Designing an antibody Fv against RuvA

The target was the bacterial Holliday junction branch migration subunit RuvA: MIDFVEGELAAFSPTHLVVNVGGIGLHLSIPLSSFDTSKQQGERVRYLTHLHVREDIFALYGFATEAERALFRMLIGVSGIGPPMAQKVLSGISLGDFVDLLETGDAKGLTRIKGIGTKTAQRLVLELKDRVGDIAAGDRSNGKPDSEPSSIVGEATAALIGLGSNPGQARRIVEQVAENGDLTVEEIIKEALRNI

The starting Fv was: VH: QVQLVQSGAEVKKPGASVKVSCKASGYTFTNSVINWMRQAPGQGLEWMGWILVKYGIDTYADKFQGRVTFTLDTSISTAYMELSRLRSDDTAVYYCARRRLGSLTQSGLDIWGQGTLVTVSS VL: DVVMTQSPLSLPVTLGQPASISCRSSQSLLRDDGKNYLHWYLQKPGQSPQLLIYEASNRYSGVPDRFSGSGSGTDFTLKISRVEAEDVGVYYCMQNSNFKYTFGQGTKLEIK

In silico complex, binder last:
Amino acid sequence: MIDFVEGELAAFSPTHLVVNVGGIGLHLSIPLSSFDTSKQQGERVRYLTHLHVREDIFALYGFATEAERALFRMLIGVSGIGPPMAQKVLSGISLGDFVDLLETGDAKGLTRIKGIGTKTAQRLVLELKDRVGDIAAGDRSNGKPDSEPSSIVGEATAALIGLGSNPGQARRIVEQVAENGDLTVEEIIKEALRNI
Amino acid sequence: QVQLVQSGAEVKKPGASVKVSCKASGYTFTNSVINWMRQAPGQGLEWMGWILVKYGIDTYADKFQGRVTFTLDTSISTAYMELSRLRSDDTAVYYCARRRLGSLTQSGLDIWGQGTLVTVSS
Amino acid sequence: DVVMTQSPLSLPVTLGQPASISCRSSQSLLRDDGKNYLHWYLQKPGQSPQLLIYEASNRYSGVPDRFSGSGSGTDFTLKISRVEAEDVGVYYCMQNSNFKYTFGQGTKLEIK
């Protein structure tokens, strides 16, 4: 079993990346939540993996965090959910939102994920509701540090969108407020709410 | 089981303050917004404000600005509403209710507390 | 502030017959994400409000299919195809299209 891959980033996109490990290029399929636009070609990276083996294919799935990998493994354990579908789930919803939908039994909410139908949503609730609450540190987050400037702007923008703000307006106002520097996420959200 | 459990009924005199608790269980408390409403006897629902749990950011209805304060104790998944300088027309049942935070979750108030009767009388 | 106006305020209905409740807002509740931030609640006698319909037309989990919501922008309707005894109570519409939420006055549904 391949537990992680560490090496130089040779190629990357929102859906996959290639890591050069001692002259061997390993192709990792990643969810959108593991795609980090701050990474550059040649940078040393480390990704957690899940090796999927079928009769006619070997595929490596990569993850930025253990919480993402744990959820992926839970998802592929559900009848009717394979690795491509599990990646769609991870790409379409935050871990926290997913856990909340499962814990509240909100199968209809799960159908908002592209490719998830009513039957699959009901099965997810039935099989995962009692298991998902125990996902460890980083659960209910995407694993990015809160102190990074781009993380701060992104987090404040997401909060405003979650409160019902227009996404483009929310981003613009948060960026304008954050130009003052030295503001916390809380201070940015408070000031942004005054300007909406 | 997802639920919000509120503190018990209170009787207060005019000029006093009341603090109502709302304890959450069965879901990720920090990924939500707690709203506070009240309902005077025989009257409709009145929104008092909300608090964004993750950041402690609050917003109040204009009518209550300066008299109401929302606080949190996230270590015990509990939200609080304190209303000061009570008047007889503050007699009402007070409710907490959650809104989920997130673009893929429904945006309504899906879980409500059982209500807390606050009676203000001399 | 967004004003929410319900009609009728009192709705006597014969058991088994349909019922319809209107909610009108002073401004559009439709956001750029394509959702109408309008929700319907039922408060049964002696109980807390419970969510029936979210975002204008979506039934909340466990809500019977005889309840349906429709409308967009400023005009919204809640319909009950066949009223049952358990449907008695006060119905509220609520908007949260901005940061200050507003309820309608309520519609009291009673069996004739």

Every structure and outcome described here was computed, and none was measured. Numbering is sequential along each chain; binder residues are marked VH or VL, and unmarked residues are RuvA's.

The starting Fv spanned two regions of RuvA. In one, VH W50, VH R99 and VL F99 surrounded L163, while VL R31 and VL D32 met the loop from G164 to N166. Nearby, VH K54 paired with E155, and VH Y55 and VH I57 lay against the helix bearing I189. In the other, CDR-H3 reached T104, D106 and R112. Each trial modified the best design so far, the incumbent, and its swaps were kept only if they improved on it.

1. The first trial swapped R to K at VH position 98, which grazed T104, and D to R at VL position 32, which hydrogen-bonded to N166. The calculation disfavored the pair. No reliable pose emerged; a long cation may have suited N166 less than a short acceptor, but neither swap was isolated.

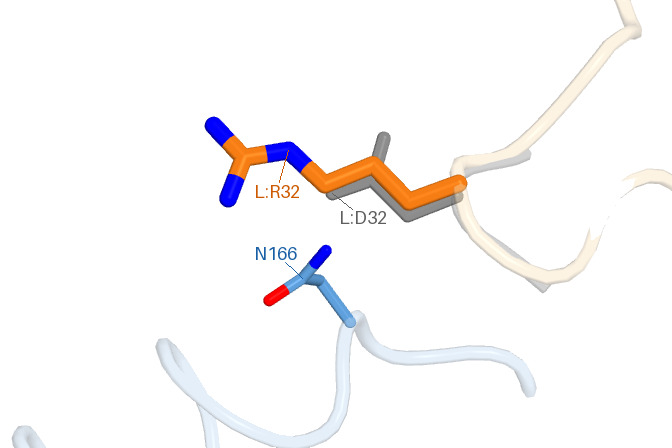
D to R at VL 32 is overlaid on the earlier pose beside N166, with the old side chain gray, the new orange and the target blue. Dashes in these pictures mark polar contacts in a single prediction; only those that persist from model to model count as bonds in the text.

2. At VH position 99, R became Q. The arginine had rested on L163 and hydrogen-bonded to the backbones of G162 and L163. This was a predicted gain and was kept. Glutamine retained the G162 bond, and VL F99 added contacts with L160 and G164. A shorter, neutral donor perhaps let its neighbors settle closer.

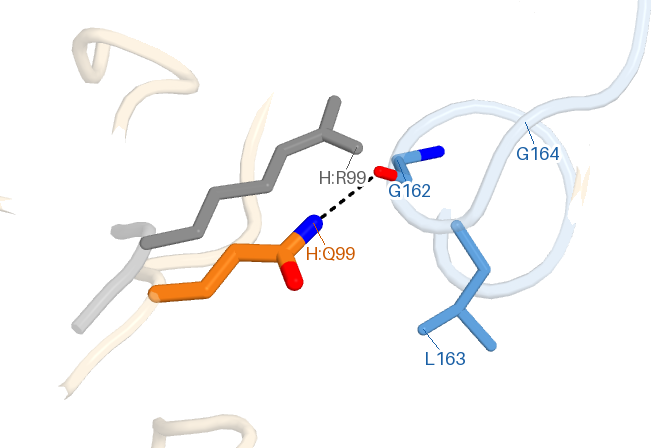
R to Q at VH 99 is shown with G162, L163 and G164.

3. Four swaps came together: V to F at VH position 33, and in VL, R to F at 31, D to S at 33 and Y to T at 101. The valine and tyrosine had contacted L163, the arginine had bonded to the I161 and S165 backbones, and the aspartate had brushed P167. A large loss was predicted. Lost backbone bonds were a plausible cause, though no dependable pose could confirm it.

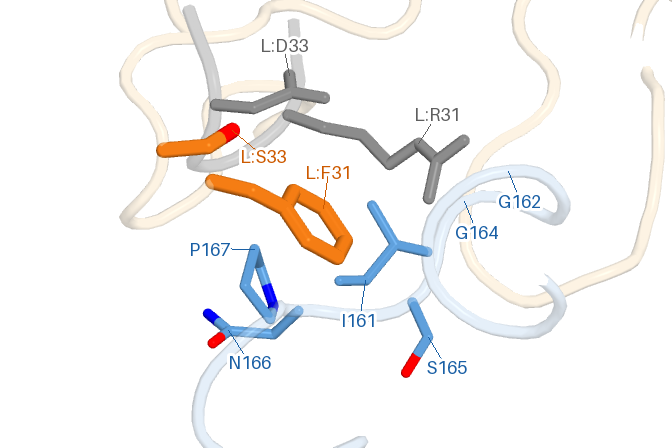
R to F at VL 31 and D to S at VL 33 appear near I161, S165 and P167.

4. VH took N to Y at position 31, near G96, and L to Y at 101, against A159, G162 and L163. VL took R to S at the backbone-binding position 31 and N to H at 98, near L163 and G164. The set was strongly disfavored by the calculation. Its placement was uncertain; serine may have lacked reach, or tyrosine room.

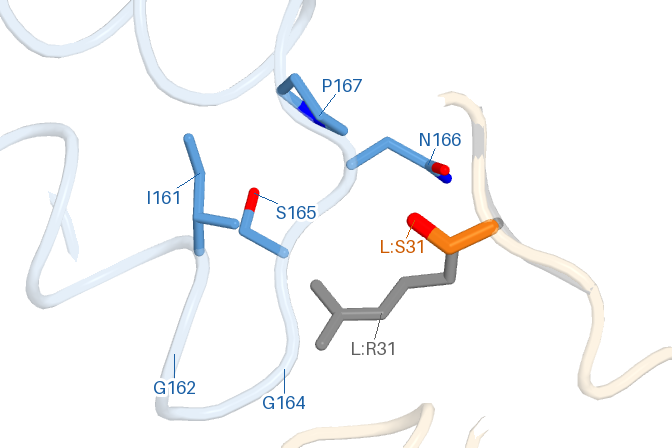
R to S at VL 31 is overlaid on the earlier pose near I161, S165 and N166.

5. This trial swapped T to M at VH position 105, which touched D97 and R112, and in VL, R to N at 31, S to N at 61 and F to S at 99. VL R31 had gripped the S165 loop, VL S61 had no regular partner, and VL F99 had lain among L160, L163, L193 and I196. The combination was predicted to be harmful. No trustworthy pose resulted, but shortening two well-engaged side chains could explain the loss.

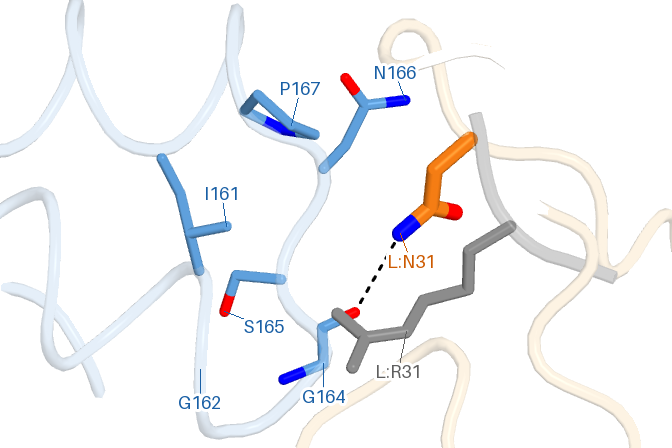
R to N at VL 31 is shown with I161, S165 and N166.

6. F to D at VL position 99 replaced the same ring, this time alone. The result was a large predicted loss. The variant could not be placed reliably, probably because a carboxylate pays heavily for shedding water among leucines and isoleucine.

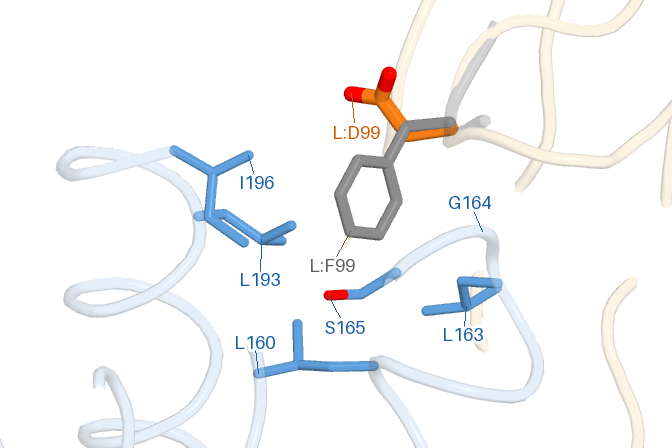
F to D at VL 99 is overlaid on the earlier pose among L160, L163, L193 and I196.

7. L to F at VH position 104, which lay against I93 and R112, accompanied Y to L at VL position 37, which had no lasting contact. The calculation strongly favored the pair, making it the incumbent. In a shifted pose, VH F104 met A67, L95 and I135 and bonded backbone to backbone with G96, VL L37 touched G164, and VH R98 and VH R100 paired with E103. Either swap might have enabled this reseating.

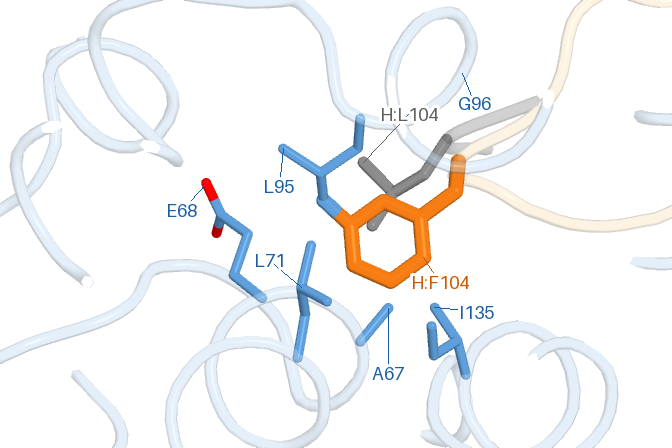
L to F at VH 104 appears near A67, L95 and I135, with the old binder overlaid on the new pose.

8. At VH position 103, whose backbone hydrogen-bonded to D139, S became P. The swap was predicted to be harmless, without being helpful. Proline only brushed A136, suggesting that the bond was dispensable.

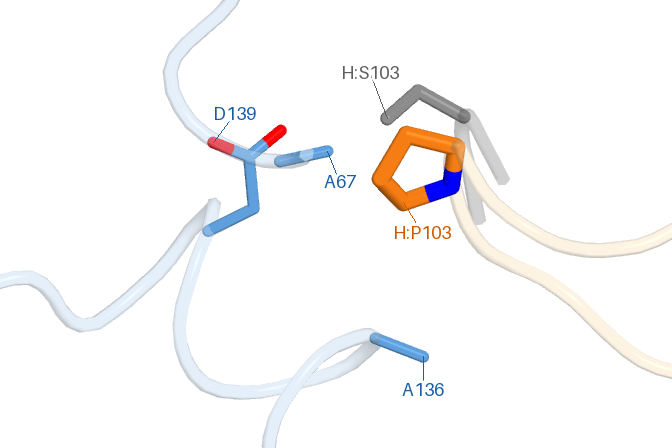
S to P at VH 103 is shown with A67, A136 and D139.

9. VH took L to I at position 52, K to R at 54 and Y to N at 55, while VL took L to M at 37, beside G164. VH L52 had grazed L163 and I189, VH K54 and VH Y55 had bonded to E155, and the tyrosine had also covered V185, E186 and I189. A large predicted loss followed. Arginine preserved the salt bridge, but asparagine scarcely reached the helix and contact with G164 weakened. Losing the ring was a likely contributor.

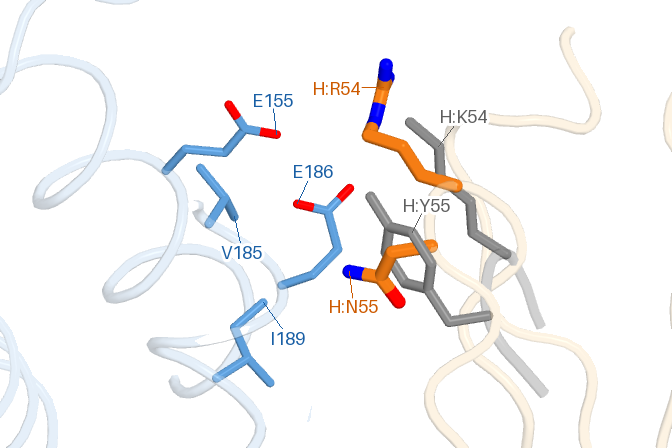
Y to N at VH 55 and K to R at VH 54 appear with E155, V185, E186 and I189.

10. In VL, D became K at position 32, against N166, and S became D at 97, just touching G164. These swaps were predicted to be very harmful. Lysine still touched N166 but lost the hydrogen bond made by the old residue's backbone, while aspartate gained nothing. The altered charges may have fitted this loop poorly.

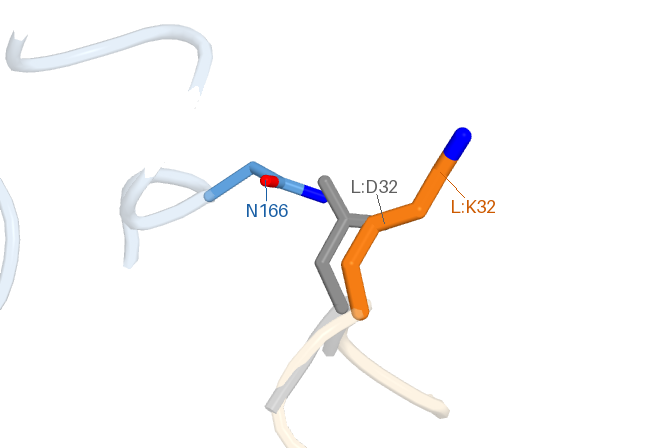
D to K at VL 32 appears beside N166, with the old binder overlaid on the new pose.

11. L to V at VH position 101, against A159 and G162, joined three VL swaps: R to L at 31 and D to I at 32, both beside N166, and F to N at 99, in the hydrophobic patch. The calculation strongly disfavored them. The pose moved, bonds to I161 and N166 vanished, and VL N99 held only L193. Nonpolar groups facing a polar loop, and an amide facing leucine, were probably mismatched.

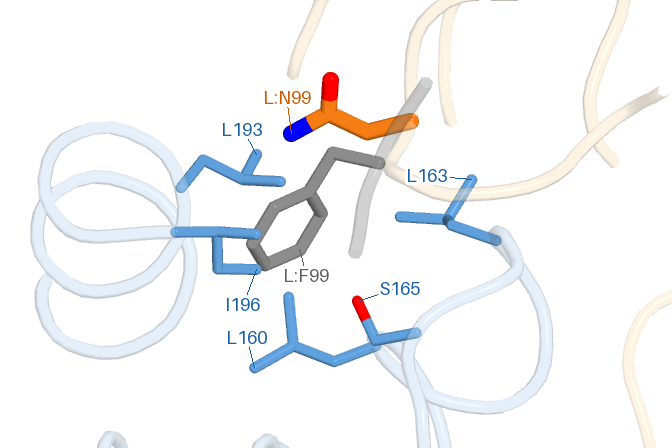
F to N at VL 99 is shown with L160, L163, L193 and I196.

12. L to S at VL position 30 replaced a residue that skimmed N166. The prediction was essentially unchanged. Serine skimmed it too, as befitted a peripheral site.

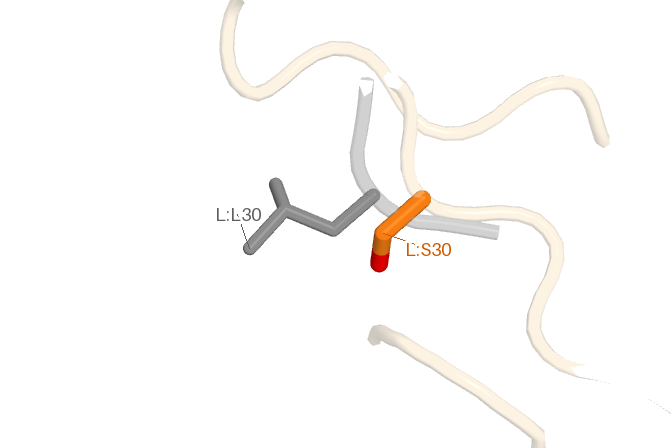
L to S at VL 30 is shown, with no target residue close enough to draw.

13. F to G at VH position 104 removed the ring touching A67, L95 and I135. This was predicted to be harmless, and the incumbent stayed. The backbone bond to G96 survived, so the gain in trial 7 apparently did not require the ring.

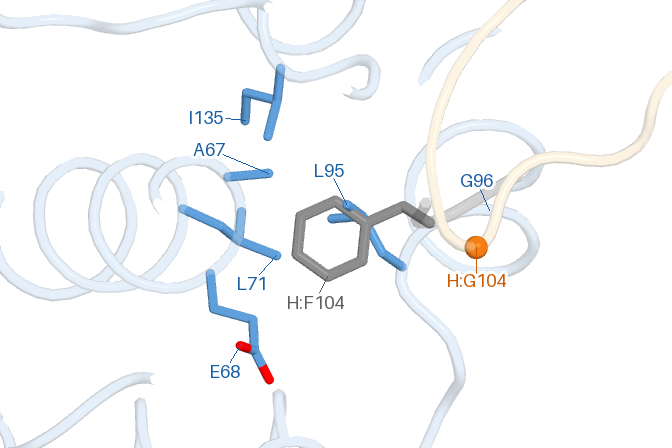
F to G at VH 104 is shown with A67, L95, G96 and I135.

14. At VH position 98, which formed a salt bridge with E103, R became I. The calculation was indifferent. The bridge disappeared, but the pose shifted and the VH T28 backbone bonded to E103, perhaps compensating.

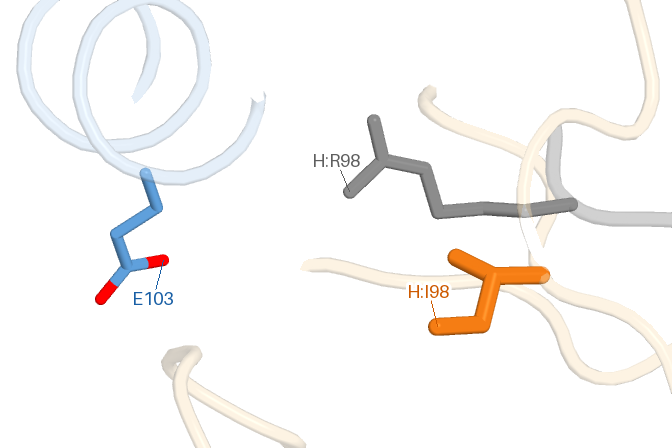
R to I at VH 98 is shown beside E103.

15. VH took V to Y at position 33, against L163, Q to L at 99, bonded to G162, and Q to R at 106, near D100. VL took S to K at 97, near G164. The outcome was a predicted loss. VH Y33 bonded to the A159 backbone and VH R106 paired with D97 and D100, but the G162 bond and a backbone bond between VL N98 and G164 were lost. Those bonds may have mattered more.

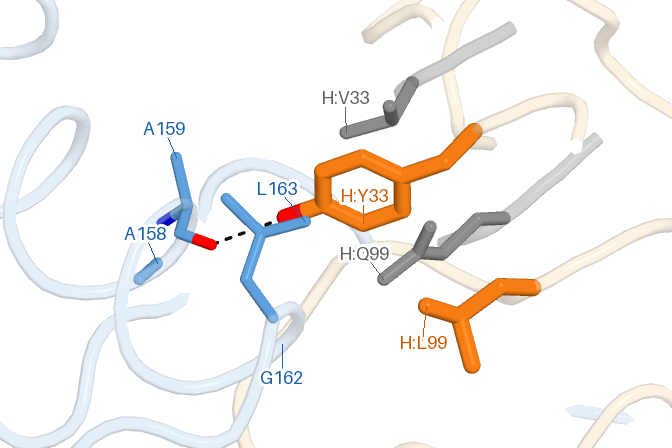
V to Y at VH 33 and Q to L at VH 99 appear with A159, G162 and L163.

16. N to T at VH position 31 replaced a partner of the G133 backbone. The predicted effect was neutral. Threonine made no lasting contact, while VH L101 picked up L163, possibly offsetting the missing bond.

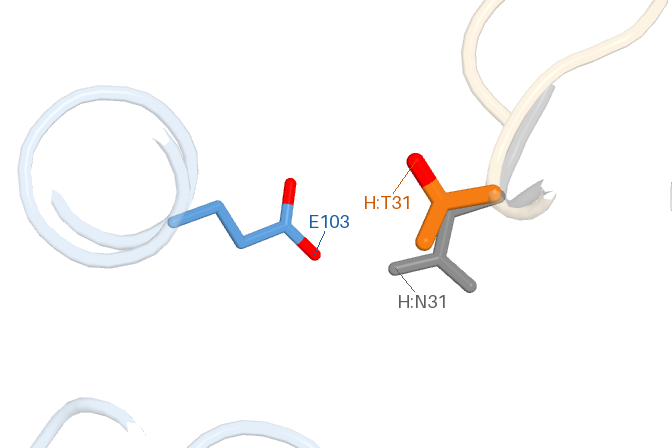
N to T at VH 31 appears with E103, the old binder overlaid on the new pose.

17. VH took S to P at position 103, bonded to D139, and Q to T at 106, near D100. VL took S to F at 97, near G164, and F to V at 99, in the hydrophobic patch. The set was predicted to be helpful and was kept. In a shifted pose, neither new VH residue held a contact, VL F97 rested on N166, VL V99 and VH W50 shared L193, and VH L52 met I189. No swap could be credited alone, but a smaller hydrophobic residue evidently sufficed at VL 99 in this company.

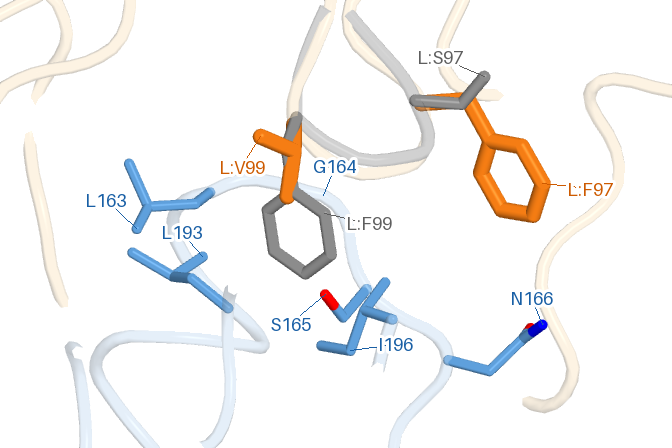
F to V at VL 99 and S to F at VL 97 appear near N166 and L193, with the old binder overlaid on the new pose.

The best design, strongly favored over the start by the calculation, combined the swaps of trials 2, 7 and 17: VH: QVQLVQSGAEVKKPGASVKVSCKASGYTFTNSVINWMRQAPGQGLEWMGWILVKYGIDTYADKFQGRVTFTLDTSISTAYMELSRLRSDDTAVYYCARQRLGPFTTSGLDIWGQGTLVTVSS VL: DVVMTQSPLSLPVTLGQPASISCRSSQSLLRDDGKNLLHWYLQKPGQSPQLLIYEASNRYSGVPDRFSGSGSGTDFTLKISRVEAEDVGVYYCMQNFNVKYTFGQGTKLEIK

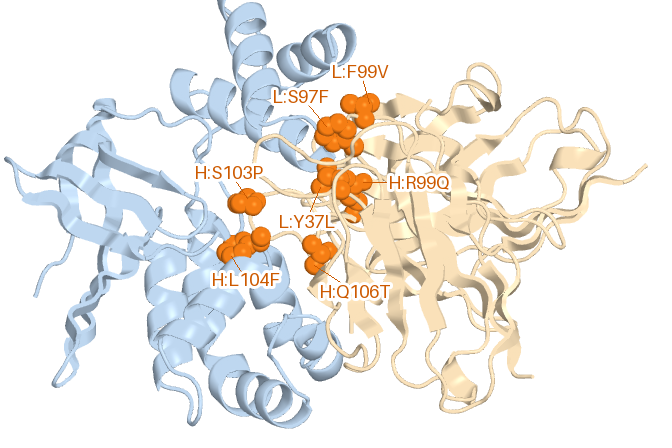
The final complex has RuvA pale blue, the binder pale orange and the changed side chains as orange spheres.

The predictions favored a binder centered on RuvA's stretch from I161 to P167 and the helical face from V185 to L193. The first called for hydrogen bonds to its backbone, from VH Q99, VL R31, VL Y101 and the main chain of VL N98, with VL D32 and VL F97 against N166 and leucines at VH 101 and VL 37 over the glycines. The second, along with L163, suited nonpolar cover from VH V33, VH W50, VH L52, VH Y55, VH I57 and a hydrophobic VL 99, edged by VH K54 pairing with E155. Single swaps at VH 31, 98, 103 and 104 and VL 30 made little predicted difference.

The clearest thing to avoid was aspartate at VL 99. On the less direct evidence of combined swaps, the predictions also disfavored other polar residues there, replacing VL R31 or VL D32, shrinking VH Y55, and removing the hydrogen-bond donor at VH 99.